The target was an archaeal GTP-dependent dephospho-CoA kinase.

Target sequence: MYILPESLRNELKKPLGKVVDENRIMDEIKNRKVTAVGDAVTVTIYEKGVVPDLTVVDFKIMRKELKGLREKVSHIGNRVVRINNPPGTITDELWQAVKDAYDGNEKTRIEVTGEEDLAALPCIFLAPENSVVIYGLPGKGIVTVNVNEGKKQLVGKVLGKMSTG

Starting nanobody, numbered sequentially along the chain: QVQLQESGGGLVQAGGSLRLSCAASGSEFPIFLMGWYRQAPGKQRELVAAISIDGITKYANSVKGRFTISRDNAANTVYLQMNSLKPEDTAVYYCNVQEDAPGGVIIEYWGQGTQVTVSS

Computed backbone of the complex, before any changes:
Amino acid sequence: MYILPESLRNELKKPLGKVVDENRIMDEIKNRKVTAVGDAVTVTIYEKGVVPDLTVVDFKIMRKELKGLREKVSHIGNRVVRINNPPGTITDELWQAVKDAYDGNEKTRIEVTGEEDLAALPCIFLAPENSVVIYGLPGKGIVTVNVNEGKKQLVGKVLGKMSTG
Amino acid sequence: QVQLQESGGGLVQAGGSLRLSCAASGSEFPIFLMGWYRQAPGKQRELVAAISIDGITKYANSVKGRFTISRDNAANTVYLQMNSLKPEDTAVYYCNVQEDAPGGVIIEYWGQGTQVTVSS
Repeated sequence: MYILPESLRNELKKPLGKVVDENRIMDEIKNRKVTAVGDAVTVTIYEKGVVPDLTVVDFKIMRKELKGLREKVSHIGNRVVRINNPPGTITDELWQAVKDAYDGNEKTRIEVTGEEDLAALPCIFLAPENSVVIYGLPGKGIVTVNVNEGKKQLVGKVLGKMSTG
Repeated sequence: QVQLQESGGGLVQAGGSLRLSCAASGSEFPIFLMGWYRQAPGKQRELVAAISIDGITKYANSVKGRFTISRDNAANTVYLQMNSLKPEDTAVYYCNVQEDAPGGVIIEYWGQGTQVTVSS
């Protein structure tokens, strides 16, 4: 289990990839394996006709503000894994769920009780070839990460700065 | 990972019968719950029937007495016998199974759906 130290929090405010406008997101994800981390970005690409190969959501926005969108997201993926992931952590359950989703052929939705924001890290690190990971960054917008060996090594260094439990 | 093979849907006149089946393959863990959901146009997906590995059943009120769920644990296959079909039963029917994975992790699988159309 990884635990986010406060000193690393500012580093994670920097985008791990390209910040894009909603109108340009399709250019970044066309013909790719798509991972969406977060409720809002998942809805955004789903309404543009893209079903992510991996989706990680906590439904916090949908419970509070946009209940109709919960029904739409509930149809994304034919494999659903429900886990607990406390805020500021990457649990072994979350890590394994991401790994299993990439190792299989089923479109998977991981539903998190707790917080999913750190899930972008395992989603990038464990991603297969031709993957793009999309997540929301408060104050910055939508980030697209074209996964390559350099990005995996960057994320690996971030993970190495986290505490382990 | 589990793959689901659904069959048995189609067009039927009111009062008729259909039998749906769904075979689950590739499971690594016990499939403790199998069942069927349905979704009609403009409606939310709703539970139709479910059956546990121990044979405990649950039915939606709207289908009690008309539909029967059963499962073959050796074949990991669930069946839904639908009798006395009504136009209101028209929907896409989805197979649903749940694995009980280590650490209390529940993994749920959905079939691609099979259309059932009941003409008046």

All structures and binding outcomes here were computed predictions, and none was measured.

## Mutant 1: Y109N

Tyr109, in the nanobody's CDR3 loop, lay against target Arg79 and hydrogen-bonded to it. Y109N was predicted to weaken binding, so the starting design remained the incumbent. No reliable pose emerged, but small, polar asparagine may have offered too little nonpolar surface.

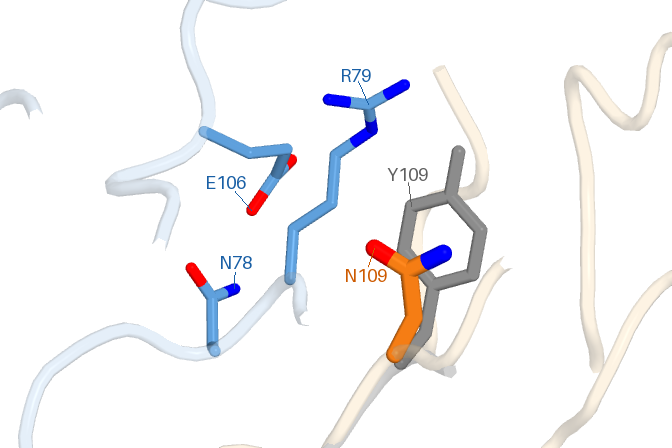
Y109N (old side chain gray, new orange) is overlaid on the earlier pose beside target Asn78, Arg79 and Glu106 (blue). The close-ups each come from a single predicted structure, whose polar contacts are dashed; a bond that most other predictions lack is treated as absent in the text.

## Mutant 2: E108N

CDR3's Glu108 held target Val80 through a backbone hydrogen bond and Arg82 through a salt bridge. Predicted binding weakened with E108N. The mutant could not be placed with confidence, plausibly because neutral asparagine cannot supply the charge that paired with arginine.

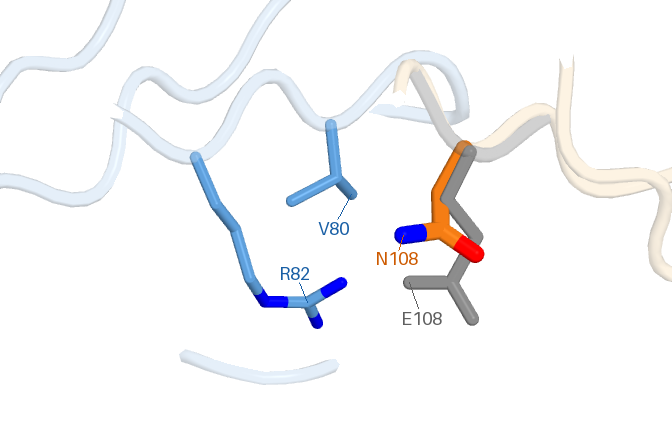
E108N is overlaid on the earlier pose with target Val80 and Arg82.

## Mutant 3: G103R

Gly103, also in CDR3, had no lasting contact with the target. G103R was predicted to strengthen binding and became the incumbent. The arginine packed against Glu93, on a target helix, and formed a salt bridge with it, the likely source of the gain. Binder Val105 also gained contact with Glu93, while binder Gln1 lost contact with target Gly104 and Glu106.

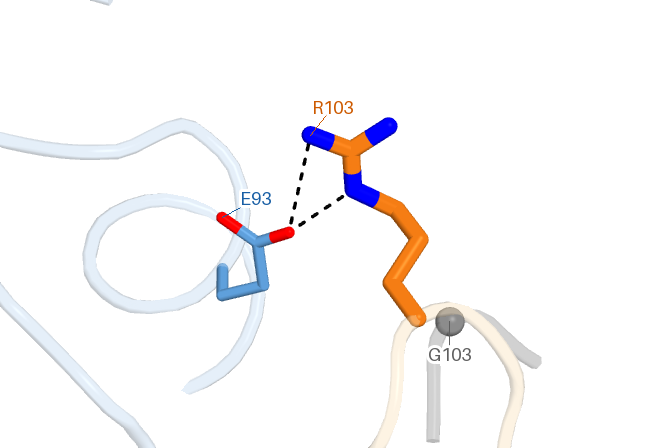
G103R is shown with target Glu93.

## Mutant 4: Y109V

The incumbent still had Tyr109, with its packing and hydrogen bond to target Arg79. Y109V was predicted to strengthen binding and was carried forward. Valine only grazed target Asn78 and Arg79, so contacts did not explain the gain. Its side chain branches at the beta carbon, a shape that favors extended backbone and may have steadied CDR3 along the target's strand.

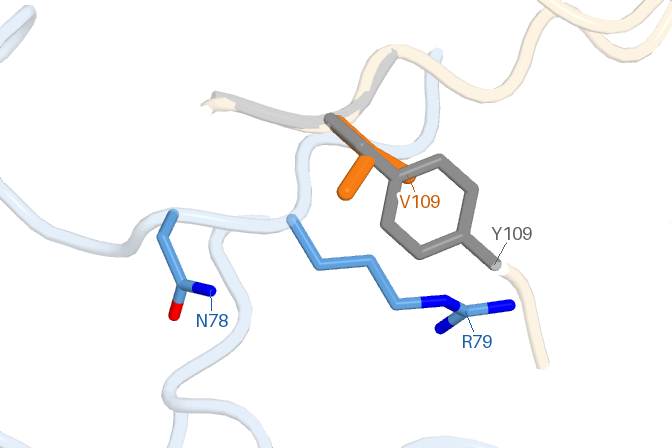
Y109V is shown with target Asn78 and Arg79.

## Mutant 5: V109A

Binder Val109 made only glancing contact with target Asn78 and Arg79. Trimming it to alanine was predicted to weaken binding greatly, and no dependable pose remained. With so little contact to lose, the likelier cost was valine's support for an extended backbone.

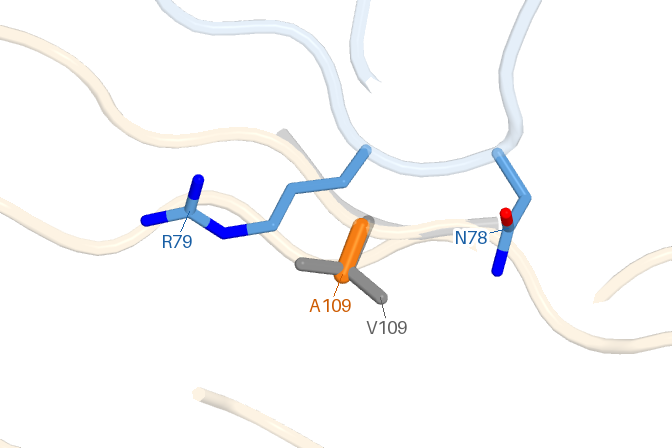
V109A is overlaid on the earlier pose near target Asn78 and Arg79.

## Mutant 6: I106W+V109S

CDR3's Ile106 shared a backbone hydrogen bond with target Arg82, while Val109 brushed target Asn78 and Arg79. Together, the edits were predicted to weaken binding sharply. The pose was uncertain. Both removed beta-branched residues, but their effects could not be separated.

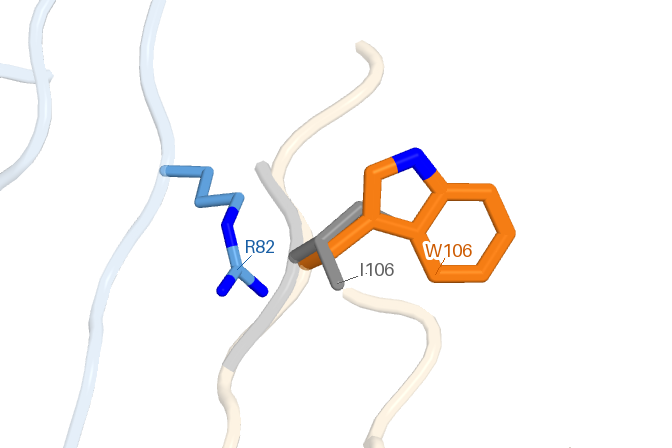
The I106W edit is overlaid on the earlier pose beside target Arg82.

## Mutant 7: R103Y

Binder Arg103 rested on target Glu93 and paired with its charge. The prediction for R103Y was much weaker binding, with no trustworthy pose. Tyrosine probably brought bulk to this acidic spot without the positive charge needed to pay for it.

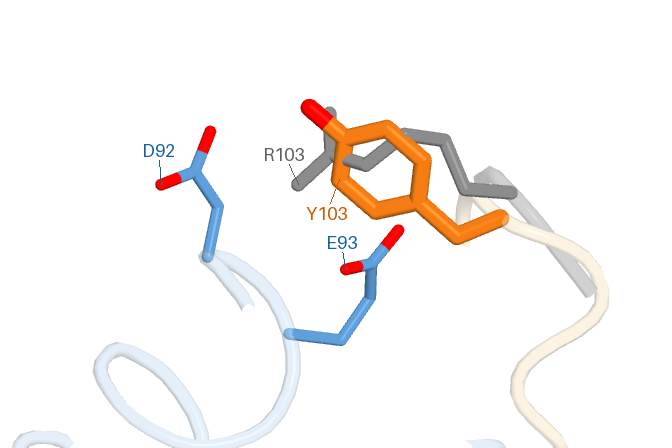
R103Y is overlaid on the earlier pose near target Asp92 and Glu93.

## Mutant 8: V105Y+I106F

In CDR3, Val105 nestled against target Ile83 and Glu93, and Ile106 bonded to the backbone of target Arg82. The pair of edits was predicted to weaken binding severely. No convincing pose was found. Two rings may have crowded this stretch, though neither could be blamed individually.

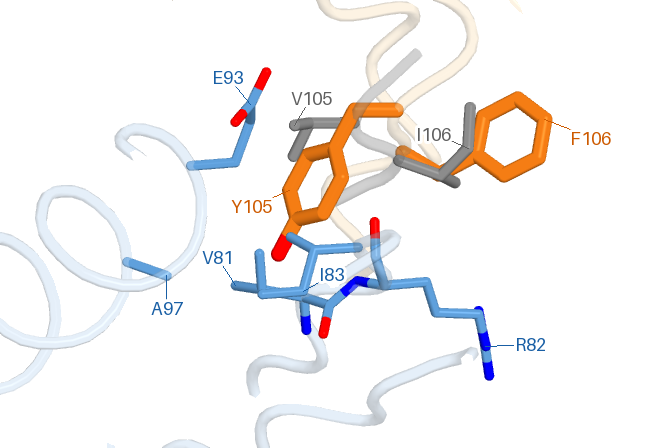
V105Y+I106F is overlaid on the earlier pose among target Val81, Arg82, Ile83, Glu93 and Ala97.

## Mutant 9: I106L

Binder Ile106 engaged target Arg82 through its backbone. Its isomer leucine was predicted to weaken binding greatly and left the pose unresolved. Leucine has the same size but branches one carbon farther out, suggesting that the branch point mattered.

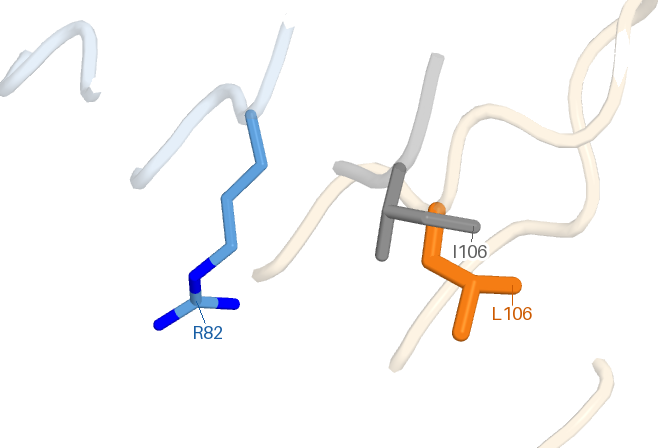
I106L is overlaid on the earlier pose beside target Arg82.

## Mutant 10: G104A

The binder's Gly104, in CDR3, just skimmed target Arg82. G104A left predicted binding essentially unchanged, and the incumbent stayed. Alanine touched Arg82 just as lightly, so the added methyl group apparently neither clashed nor found useful packing.

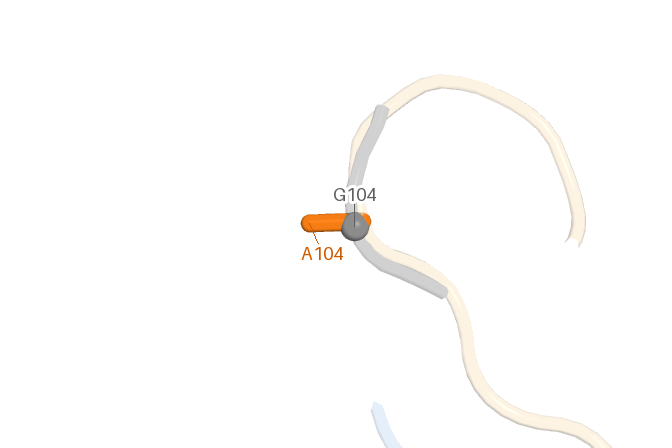
G104A is shown with no target residue close enough to draw.

## Mutant 11: I106M

This edit put methionine in place of Ile106, the backbone partner of target Arg82. It was predicted to weaken binding. The hydrogen bond survived, so the contacts gave no explanation, but a flexible, unbranched side chain may have held the backbone less firmly.

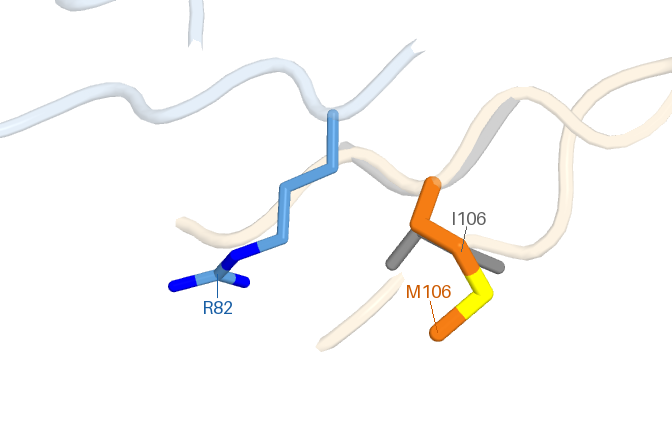
I106M is shown with target Arg82.

## Mutant 12: E108Y

Binder Glu108 still joined target Val80 by its backbone and Arg82 by its charge. Predicted binding weakened steeply with E108Y. The mutant had no reliable pose and, as with asparagine, the missing negative charge was the probable cause.

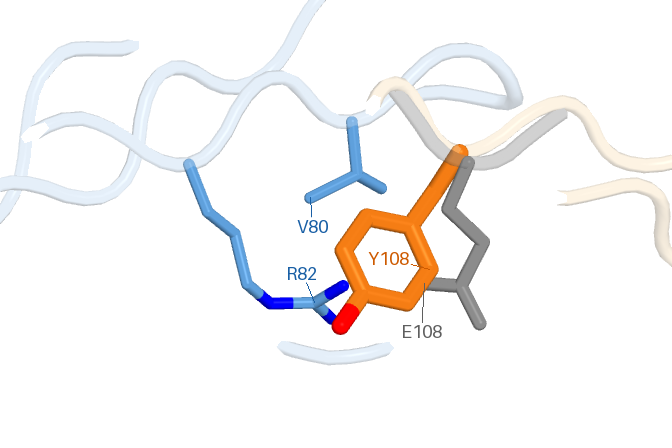
E108Y is overlaid on the earlier pose with target Val80 and Arg82.

## Mutant 13: I106T

Binder Ile106, with its backbone bond to target Arg82, was changed to threonine. I106T was predicted to strengthen binding and took over as the incumbent. The same bond persisted. Threonine is beta-branched like isoleucine, unlike leucine and methionine, and its smaller, more polar side chain may have better suited a position that did no packing on the target.

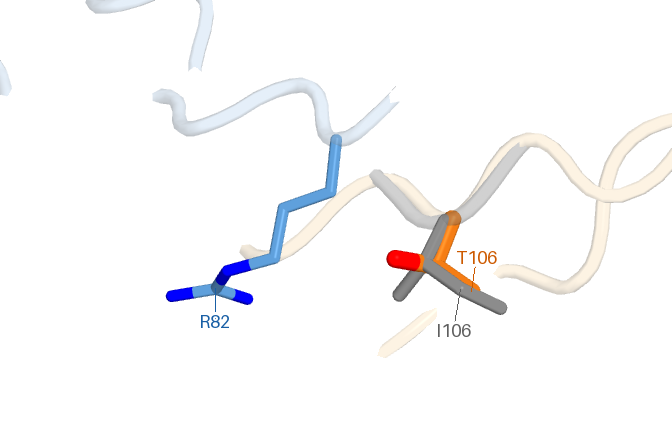
I106T is shown with target Arg82.

## Mutant 14: I107R

CDR3's Ile107 lay across target Arg79 and Val81. I107R was predicted to weaken binding drastically, and no credible pose was obtained. Arginine probably spoiled the nonpolar fit while bringing a like charge close to Arg79.

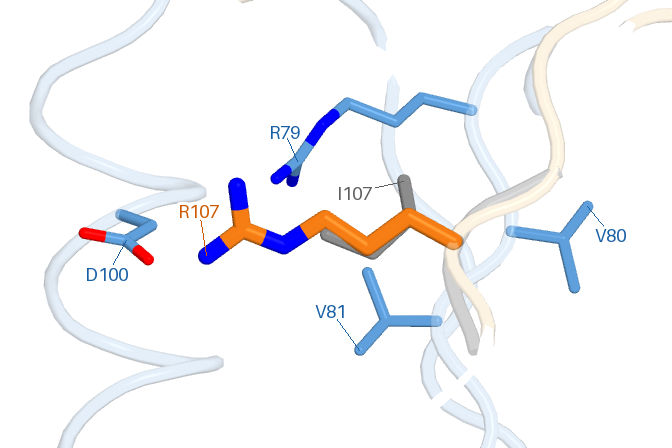
I107R is overlaid on the earlier pose among target Arg79, Val80, Val81 and Asp100.

## Mutant 15: I56D+P102R

Neither Ile56 in CDR2 nor Pro102 in CDR3 consistently touched the target. The combination was predicted to strengthen binding, and both edits entered the incumbent. The new residues formed no stable target contacts either, leaving the gain unexplained and impossible to assign to one edit. Altered loop flexibility or longer-range electrostatics might have contributed.

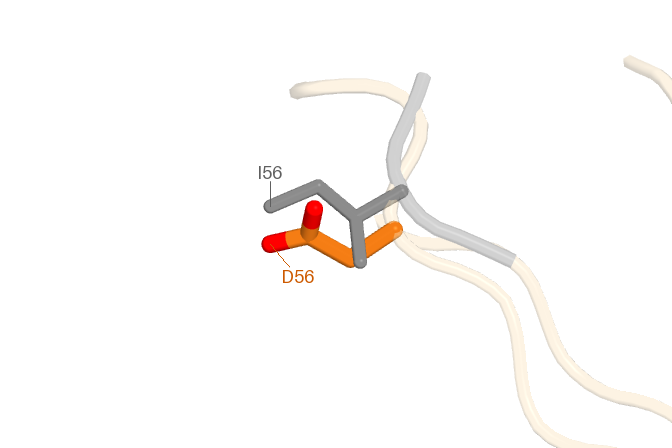
The I56D edit is shown with no target residue close enough to draw.

## Mutant 16: G104R+E108Y

Binder Gly104 now grazed target Arg82, Ile83 and Asn84, while Glu108 retained its bonds to target Val80 and Arg82. This mutant was predicted to weaken binding substantially. Arg104 formed a salt bridge with target Glu93. Tyr108 kept the backbone bond to Val80 but merely packed against Arg82. Given the earlier result for E108Y alone, the new salt bridge probably failed to make up for the lost one.

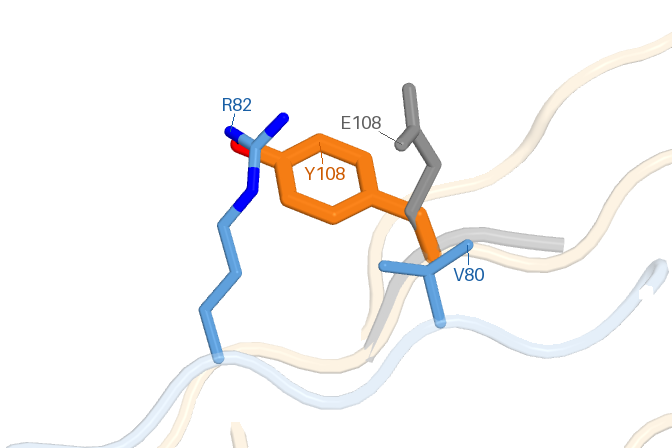
The E108Y edit is shown with target Val80 and Arg82.

## What the target wants

The best design was mutant 15, carrying I56D+P102R+G103R+I106T+Y109V. It had a confidently modelled interface and was predicted to bind far more strongly than the starting nanobody.

Final sequence: QVQLQESGGGLVQAGGSLRLSCAASGSEFPIFLMGWYRQAPGKQRELVAAISIDGDTKYANSVKGRFTISRDNAANTVYLQMNSLKPEDTAVYYCNVQEDARRGVTIEVWGQGTQVTVSS

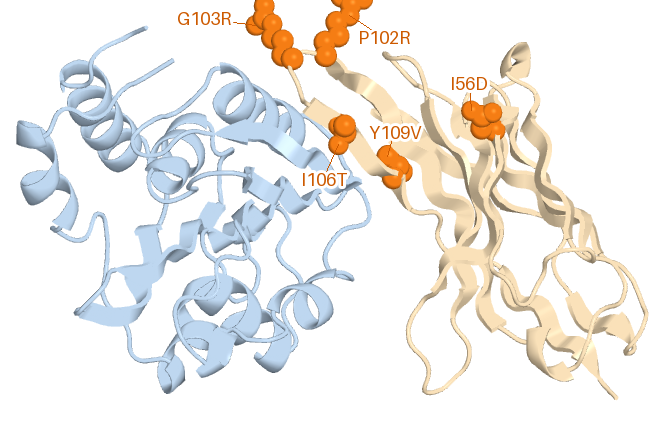
The whole final complex is shown with the target pale blue, the binder pale orange and the changed side chains as orange spheres.

The predictions favored a binder lying along the target's strand, with backbone hydrogen bonds from Thr106, Glu108 and framework Trp110 to target Arg82, Val80 and Asn78, respectively. Binder Val105 packed on target Ile83 and Glu93, and Ile107 on Arg79 and Val81, so compact nonpolar side chains appeared to suit both sites. At the edges, framework Gln1 met target Arg79 and Asp100, and framework Arg45 met target His75.

The favored side chains were a negatively charged glutamate at binder position 108, facing target Arg82, and small beta-branched residues at 106 and 109. Arginine was preferred at 103, although its salt bridge to target Glu93 was not among the final model's steady contacts. Asp56 and Arg102 were supported only as a pair, and position 104 tolerated alanine.

The predictions argued against neutralizing Glu108, putting arginine at 107 or tyrosine at 103, and giving up beta branching at 106 or 109, even though those last two side chains made little contact with the target.